# Nanobody recognition of ribosomal protein bL17

Target, large ribosomal subunit protein bL17 from *Rubrobacter xylanophilus*: MRHAKRGRKLGRDAAHRNLMLGTMAGQLITHGRIKTTEAKAKELRGVVDRLINIAKRDDLHARRQAVKVLKDKRVVRHLFEEVAPDLDDRTSGYTRILKLGPRQGDGAEQVYLELVNHRVE

Starting nanobody (VHH): QVQLVESGGGMVQPGGSLRLSCAASGFTFGKHWMSWVRRAPGKGPEWVSYIYSYSGETLYADSVKGRFTISRDNAKNTLYLQMNSLKPEDTALYYCARIYSRTREPKYWGQGTQVTVSS

Computed backbone of the complex, before any changes:
């Protein structure tokens, strides 16, 4: 049963990463911008792009798909009713990365990840 | 391609009424916040009214509150502005706009319809 035990550990690690990414996506959707490492921002961009593409469908199935990732129905409502409509004329490129330079300690590149319609200007 | 076509403008005496219409096409009308913006002769654009996509909530500039009513018919892809108690200062070219929900900035404009209020 070692394969089953290792399979469950690997599934648990992936579920933990997916939960983290869903939480970060929710923060990005809610606030329009988050501060993170460049590596995390690139991974999160894929999740957010998928969520925005899902939200362009205005049906119950799409809202349920988004809830599975974001967990919070208030964040999903904001995504569908405010964020996605402003991005309706795009098919990609919903976020931008703004480099902030390396952080103290480990030197990881810090960035803002933001929705392209976040800035007032 | 997004198109917005305004109609219903004309000449009217002070105190009169007009109803503007805006036919929308090339996008899913019901998903988008909409606005009326006006441009008086020699002046820049002035925000008149907004209407939200889902809640249908409306907002008005102080200069038109109580006199103008924005509405929409999502089944007909049409935006309306009922203008009552018109004043000479309401004379302007009126534009229908599709706006960003976050910033309320216009993204698409129609060609406008002229409203002239004079004796």

The site on the target was largely acidic. It included helical residues A55, K56 and F80 to L87, and loop residues R57, D58, D88, D89 and N117 to E121. All three of the binder's complementarity-determining regions (CDRs) touched it. Residues are numbered sequentially along each chain, not by an antibody scheme.

The structures and binding changes described here were all computed, not measured. Each mutant was compared with the template, the best design up to that point.

## 1. I99L

Predicted binding was weaker with I99L, in CDR3. The isoleucine had only grazed target D86, and the mutant could not be placed reliably, so the contacts did not explain the loss. The β-branched side chain may have helped to shape the loop.

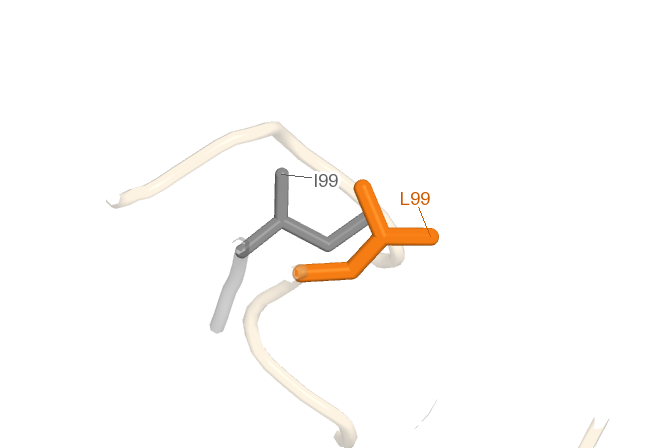
I99L, with the old side chain gray and the new one orange; target residues, blue in close-ups, are too distant to appear here. Here and below, any dashes link polar atoms that lie close in one sampled model; the description keeps to bonds found in a majority of the models.

## 2. S101R

The CDR3 substitution S101R was expected to reduce affinity sharply. The serine had hydrogen-bonded to the backbone of target E82 and used both its hydroxyl and its own backbone to engage target D86. The mutant had no dependable modelled position, but arginine was probably too large for so close an approach, despite the nearby acidic residues.

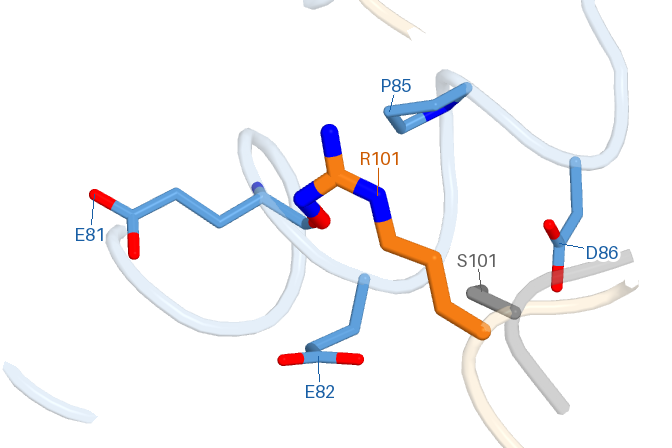
S101R beside target E81, E82, P85 and D86.

## 3. K31R

With K31R, in CDR1, predicted binding was much stronger, and this mutant became the template. The lysine had made a salt bridge with target D88 and a hydrogen bond to the backbone of K56. Arginine gave up the salt bridge, bonded to the target backbone at A55, K56 and F80, and lay against P85. Its flat guanidinium group can donate hydrogen bonds in several directions, which plausibly suited this cluster of carbonyls.

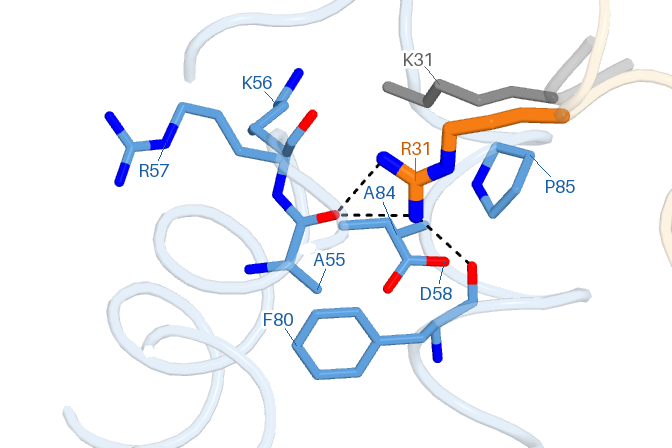
K31R among target A55, K56, F80 and P85.

## 4. R31K/R102L

R31K/R102L was expected to hurt binding greatly. Binder K31 returned to target K56 and D88, abandoning A55, F80 and P85. In CDR3, L102 kept the backbone bond to target D86 and leaned on E82, but lacked the arginine's bonds to target N117 and H118. Undoing K31R could have accounted for the loss, leaving the leucine's effect uncertain.

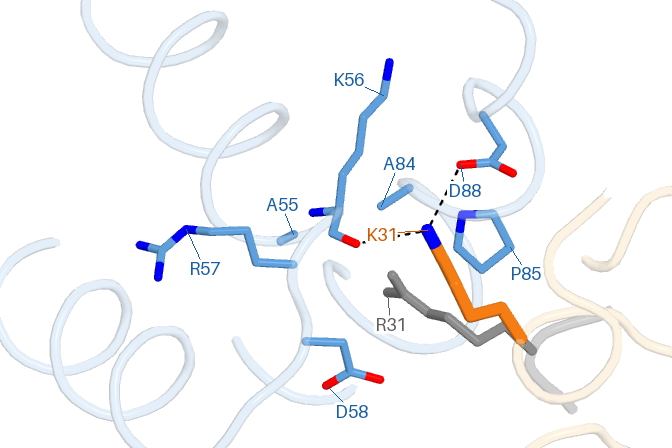
R31K with target A55, K56, P85 and D88.

## 5. S53Y/Y54N

The CDR2 pair S53Y/Y54N gave much weaker predicted binding. Binder Y53 took over Y54's contacts with target D58 and E81 and also reached F80 and P85, while N54 found no lasting partner. Binder W33 gained a bond to the backbone of target E81, but R31 lost its packing against target P85. The relocated ring may have disturbed the arginine's site, outweighing the added contacts.

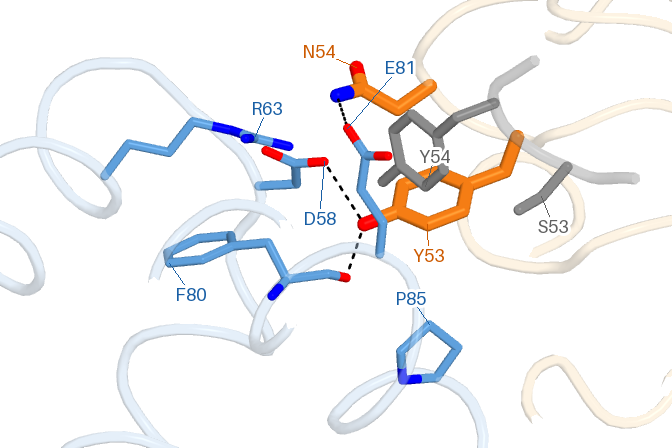
S53Y/Y54N near target D58, F80, E81 and P85.

## 6. R31K/H32F

A large fall in affinity was predicted for R31K/H32F, both in CDR1. Binder K31 kept only the bond to the backbone of target K56. F32 rested on target P85 and D88 as histidine had, but its nonpolar ring could not hydrogen-bond to D88. Binder R98 switched from target D89 to D88, and binder Y108 also released D89. The cost of H32F could not be separated from that of R31K.

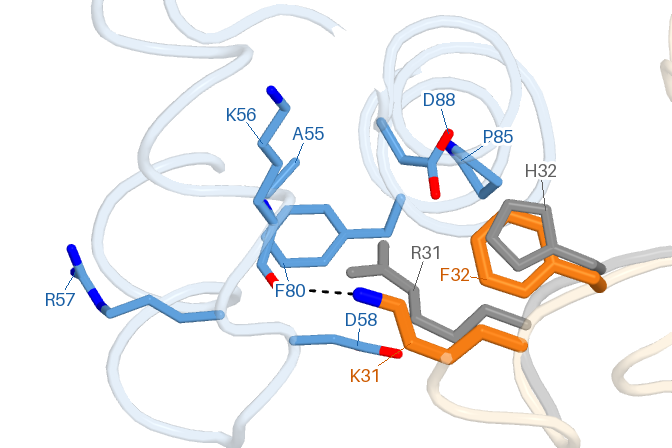
R31K/H32F facing target K56, F80, P85 and D88.

## 7. R31F

R31F alone made predicted binding much weaker. No trustworthy arrangement of the complex emerged, but a phenyl ring has no donors to replace the arginine's hydrogen bonds to the target backbone. A large, flat side chain was apparently not enough.

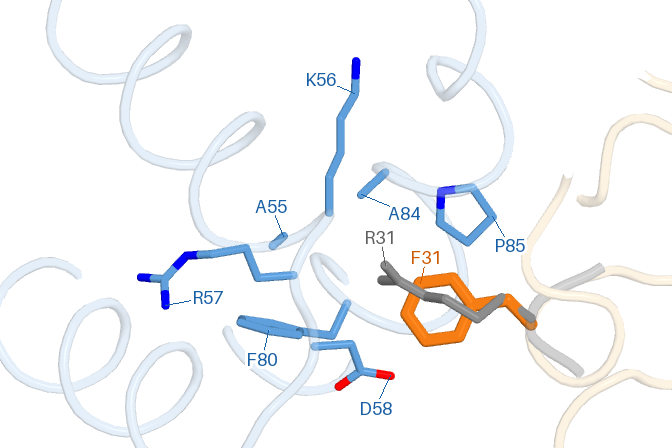
R31F with target A55, K56, F80 and P85.

## 8. R31L/R98H

R31L/R98H was expected to reduce affinity greatly, and the mutant's placement was uncertain. Leucine could not supply the side-chain hydrogen bonds of binder R31. Histidine, shorter than arginine and mostly neutral, was unlikely to preserve the salt bridge from binder R98 to target D89. Either loss may have contributed.

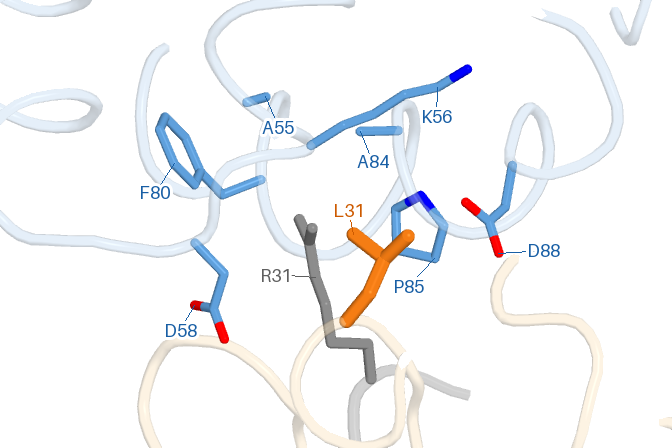
R31L near target A55, K56, F80, P85 and D88.

## 9. R31I/S101K

Predicted binding fell steeply with R31I/S101K. The new contacts could not be established. Isoleucine removed the donors facing the target backbone, and lysine put a long chain where serine had fitted against target E82 and D86. Each resembled a change that had been unfavorable alone.

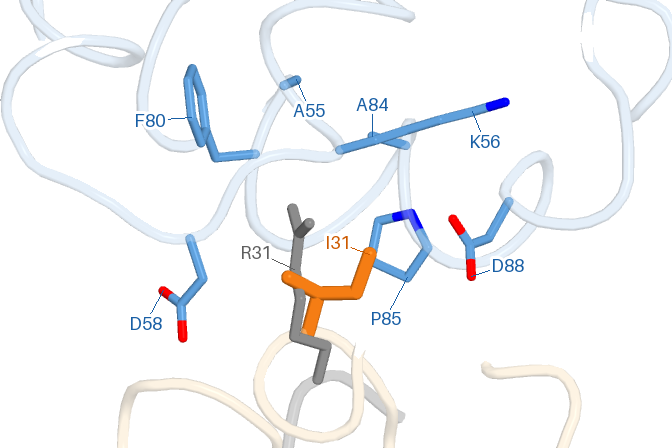
R31I beside target A55, K56, F80 and P85.

## 10. S53H

The single substitution S53H was expected to hurt binding severely. Like serine, histidine merely brushed target E81, so its own contacts explained little. Binder R31, however, gained a salt bridge with target D58 and lost its packing against P85. That packing had also vanished in S53Y/Y54N, suggesting that bulk at position 53 unsettled the arginine.

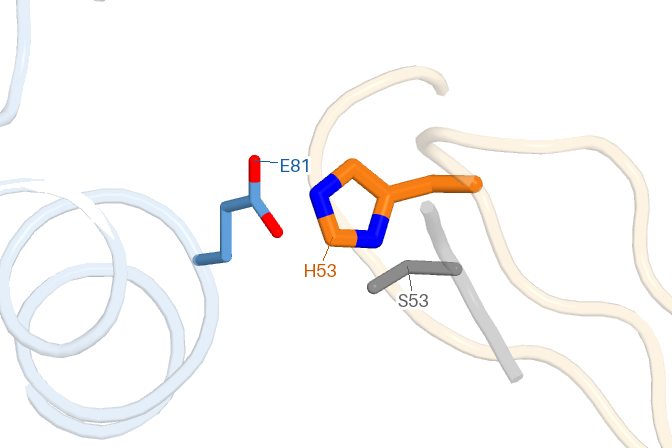
S53H next to target E81.

## 11. R102V/E105R

The CDR3 pair R102V/E105R was expected to enhance affinity and was carried forward. Binder V102 retained the backbone bond to target D86 while giving up N117 and H118. R105 settled against target V120, which the glutamate had scarcely reached. Binder R98 moved from target D89 to D88, and binder K107 gained a bond to the backbone of D86. Removing a carboxylate near an acidic surface may have helped, but neither substitution was tested alone.

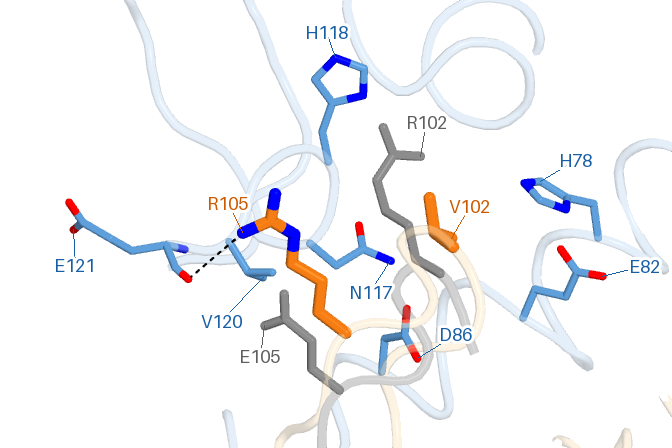
R102V/E105R with target D86, N117, H118, V120 and E121.

## 12. F27Y/Y52K

Predicted binding was stronger with F27Y/Y52K, and both substitutions joined the template. In CDR1, either ring at position 27 only skimmed target D88. In CDR2, neither residue at position 52 held a stable target contact. Binder K107 gained packing against target D89, but the contacts offered little explanation. The added positive charge may have complemented the acidic site from a distance.

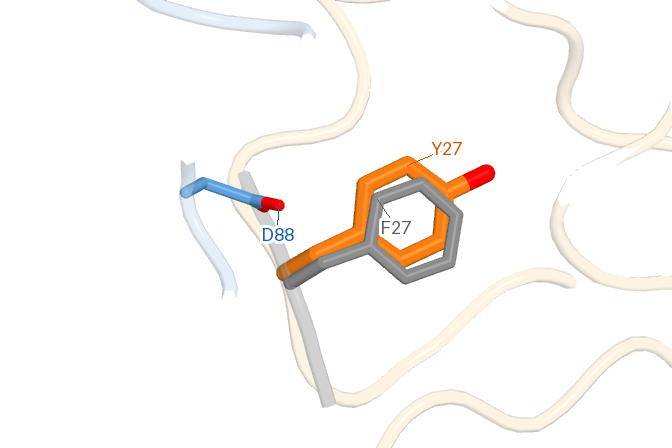
F27Y near target D88.

## 13. Y100N/S101Y

Y100N/S101Y led to much weaker predicted binding. Binder N100 lost the tyrosine's packing against target D86. Y101 kept its backbone bond to D86 and engaged target H78 and E82, but lacked the serine hydroxyl's bonds to D86 and the E82 backbone. Binder W33 lost its contact with target E82, and binder K107 loosened its hold on D88 and D89. The larger residue at 101 may have eased the surfaces apart, although Y100N could have shared the blame.

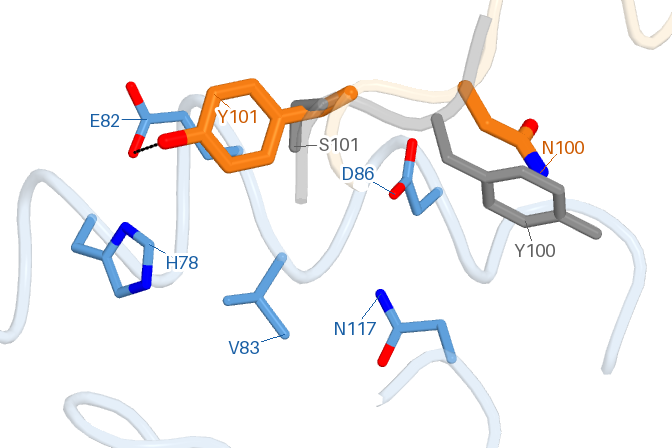
Y100N/S101Y beside target H78, E82 and D86.

## 14. R31L

On its own, R31L was expected to reduce affinity markedly. Leucine lay against target K56, R57 and D58 without the arginine's hydrogen bonds, and the nanobody shifted. Binder W33 and K52 picked up target E81, whereas binder Y54 and K107 lost their bonds to target D58 and D86, respectively. Nonpolar contact seemed a poor substitute for directional bonds that held the binder in register.

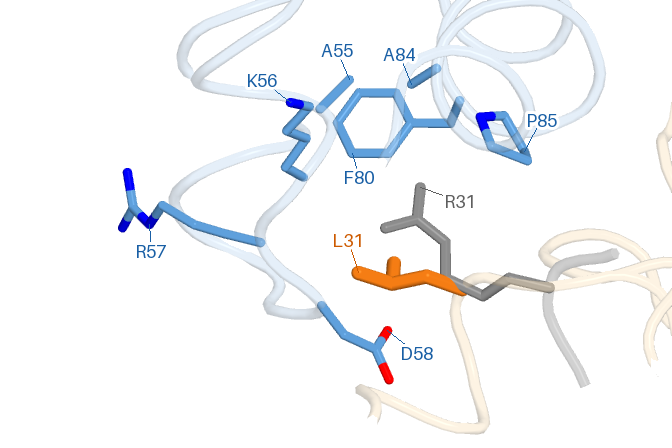
R31L with target K56, R57, D58 and P85.

## 15. S101H/K107E

Much weaker binding was predicted for S101H/K107E, which had no well-defined position on the target. Histidine brought a ring into the serine's close quarters. Binder K107 had formed salt bridges with target D88 and D89, which would probably repel a glutamate. Crowding and charge reversal were both plausible causes.

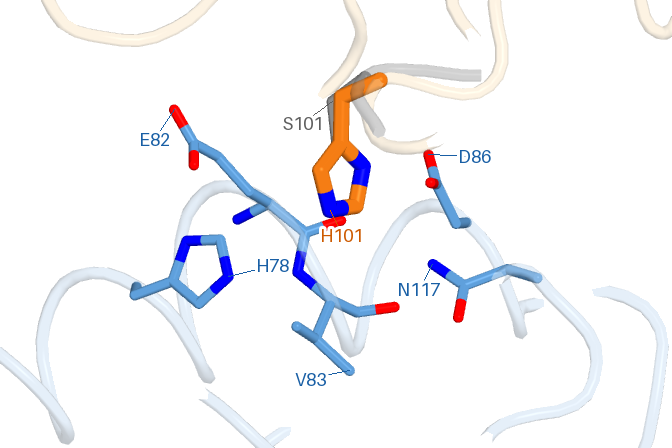
S101H, with the mutant laid onto the template's pose, near target H78, E82 and D86.

## 16. R31K/S101Y

R31K/S101Y was expected to hurt binding badly. The modelled complex was too uncertain to reveal new contacts. The pair removed both the guanidinium that linked target A55, K56 and F80 and the small side chain that bridged target E82 and D86, probably weakening both attachments.

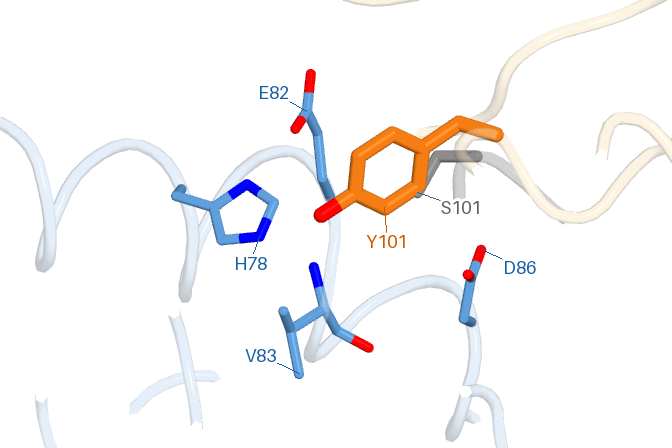
S101Y, with the mutant superimposed on the template's pose, beside target H78, E82, V83 and D86.

## 17. Y100V/R105Y

Predicted affinity dropped substantially with Y100V/R105Y. Binder Y100 had rested on target D86, and R105 had only lightly touched target E121 in this template. Neither replacement kept a consistent contact. The nanobody shifted, and its K107 lost the salt bridge to target D88 and the packing against D89. The ring at 100 may have braced CDR3, though the lost charge at 105 could also have mattered.

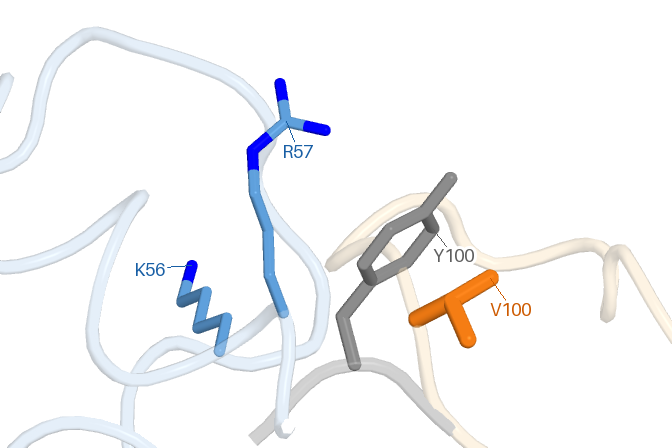
Y100V near target K56 and R57, with the old binder laid onto the new pose.

## 18. R31K/R105E

With R31K/R105E, predicted binding was weaker. Binder K31 made only glancing contact with target K56, D58, E81 and P85, in place of the arginine's hydrogen bonds. E105 lay against target V120 but restored a negative charge near the acidic site. The result fitted the earlier preference for R31 without isolating position 105.

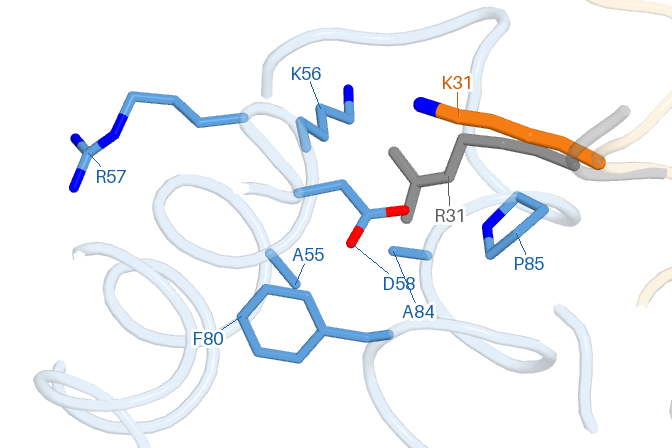
R31K among target A55, K56, D58, F80 and P85.

## The final design and what the target favors

The best design was mutant 12, which carried F27Y/K31R/Y52K/R102V/E105R. Its interface was modelled with confidence, and its predicted binding was much stronger than that of the starting nanobody.

Final sequence: QVQLVESGGGMVQPGGSLRLSCAASGYTFGRHWMSWVRRAPGKGPEWVSYIKSYSGETLYADSVKGRFTISRDNAKNTLYLQMNSLKPEDTALYYCARIYSVTRRPKYWGQGTQVTVSS

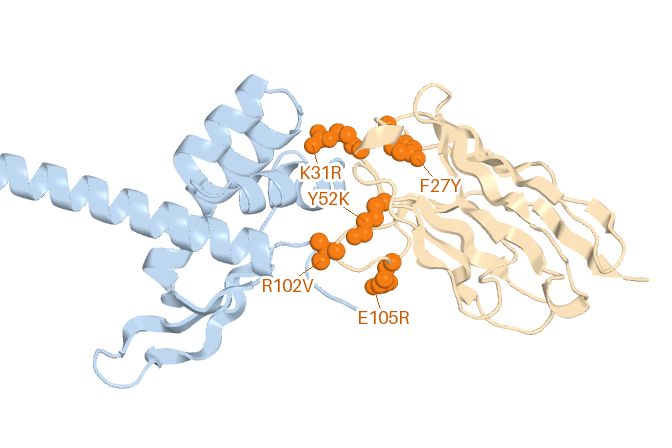
The whole final complex, with the target pale blue, the binder pale orange and the side chains that differ from the start as orange spheres.

Above all, the predictions favor arginine at binder position 31, bonding to the target backbone at A55, K56 and F80 and lying against P85, and a small hydroxyl side chain at 101, bridging target E82 and D86. Around these, the preferred design placed basic R98 and K107 at the target's D88 and D89 patch. Its rings supplied packing: H32 on target P85 and D88, W33 on E82, Y54 on E81 and Y100 on D86. These supporting positions were not tested singly, and V102 with R105, like Y27 with K52, was favored only as a pair.

The predictions argue against lysine or hydrophobic residues at binder position 31, bulk at 53 or 101, and leucine at 99. Less certainly, they discourage removing the ring at 100 or reversing the charge at 107. Positive charge appears to suit this acidic site only where the side chain also fits.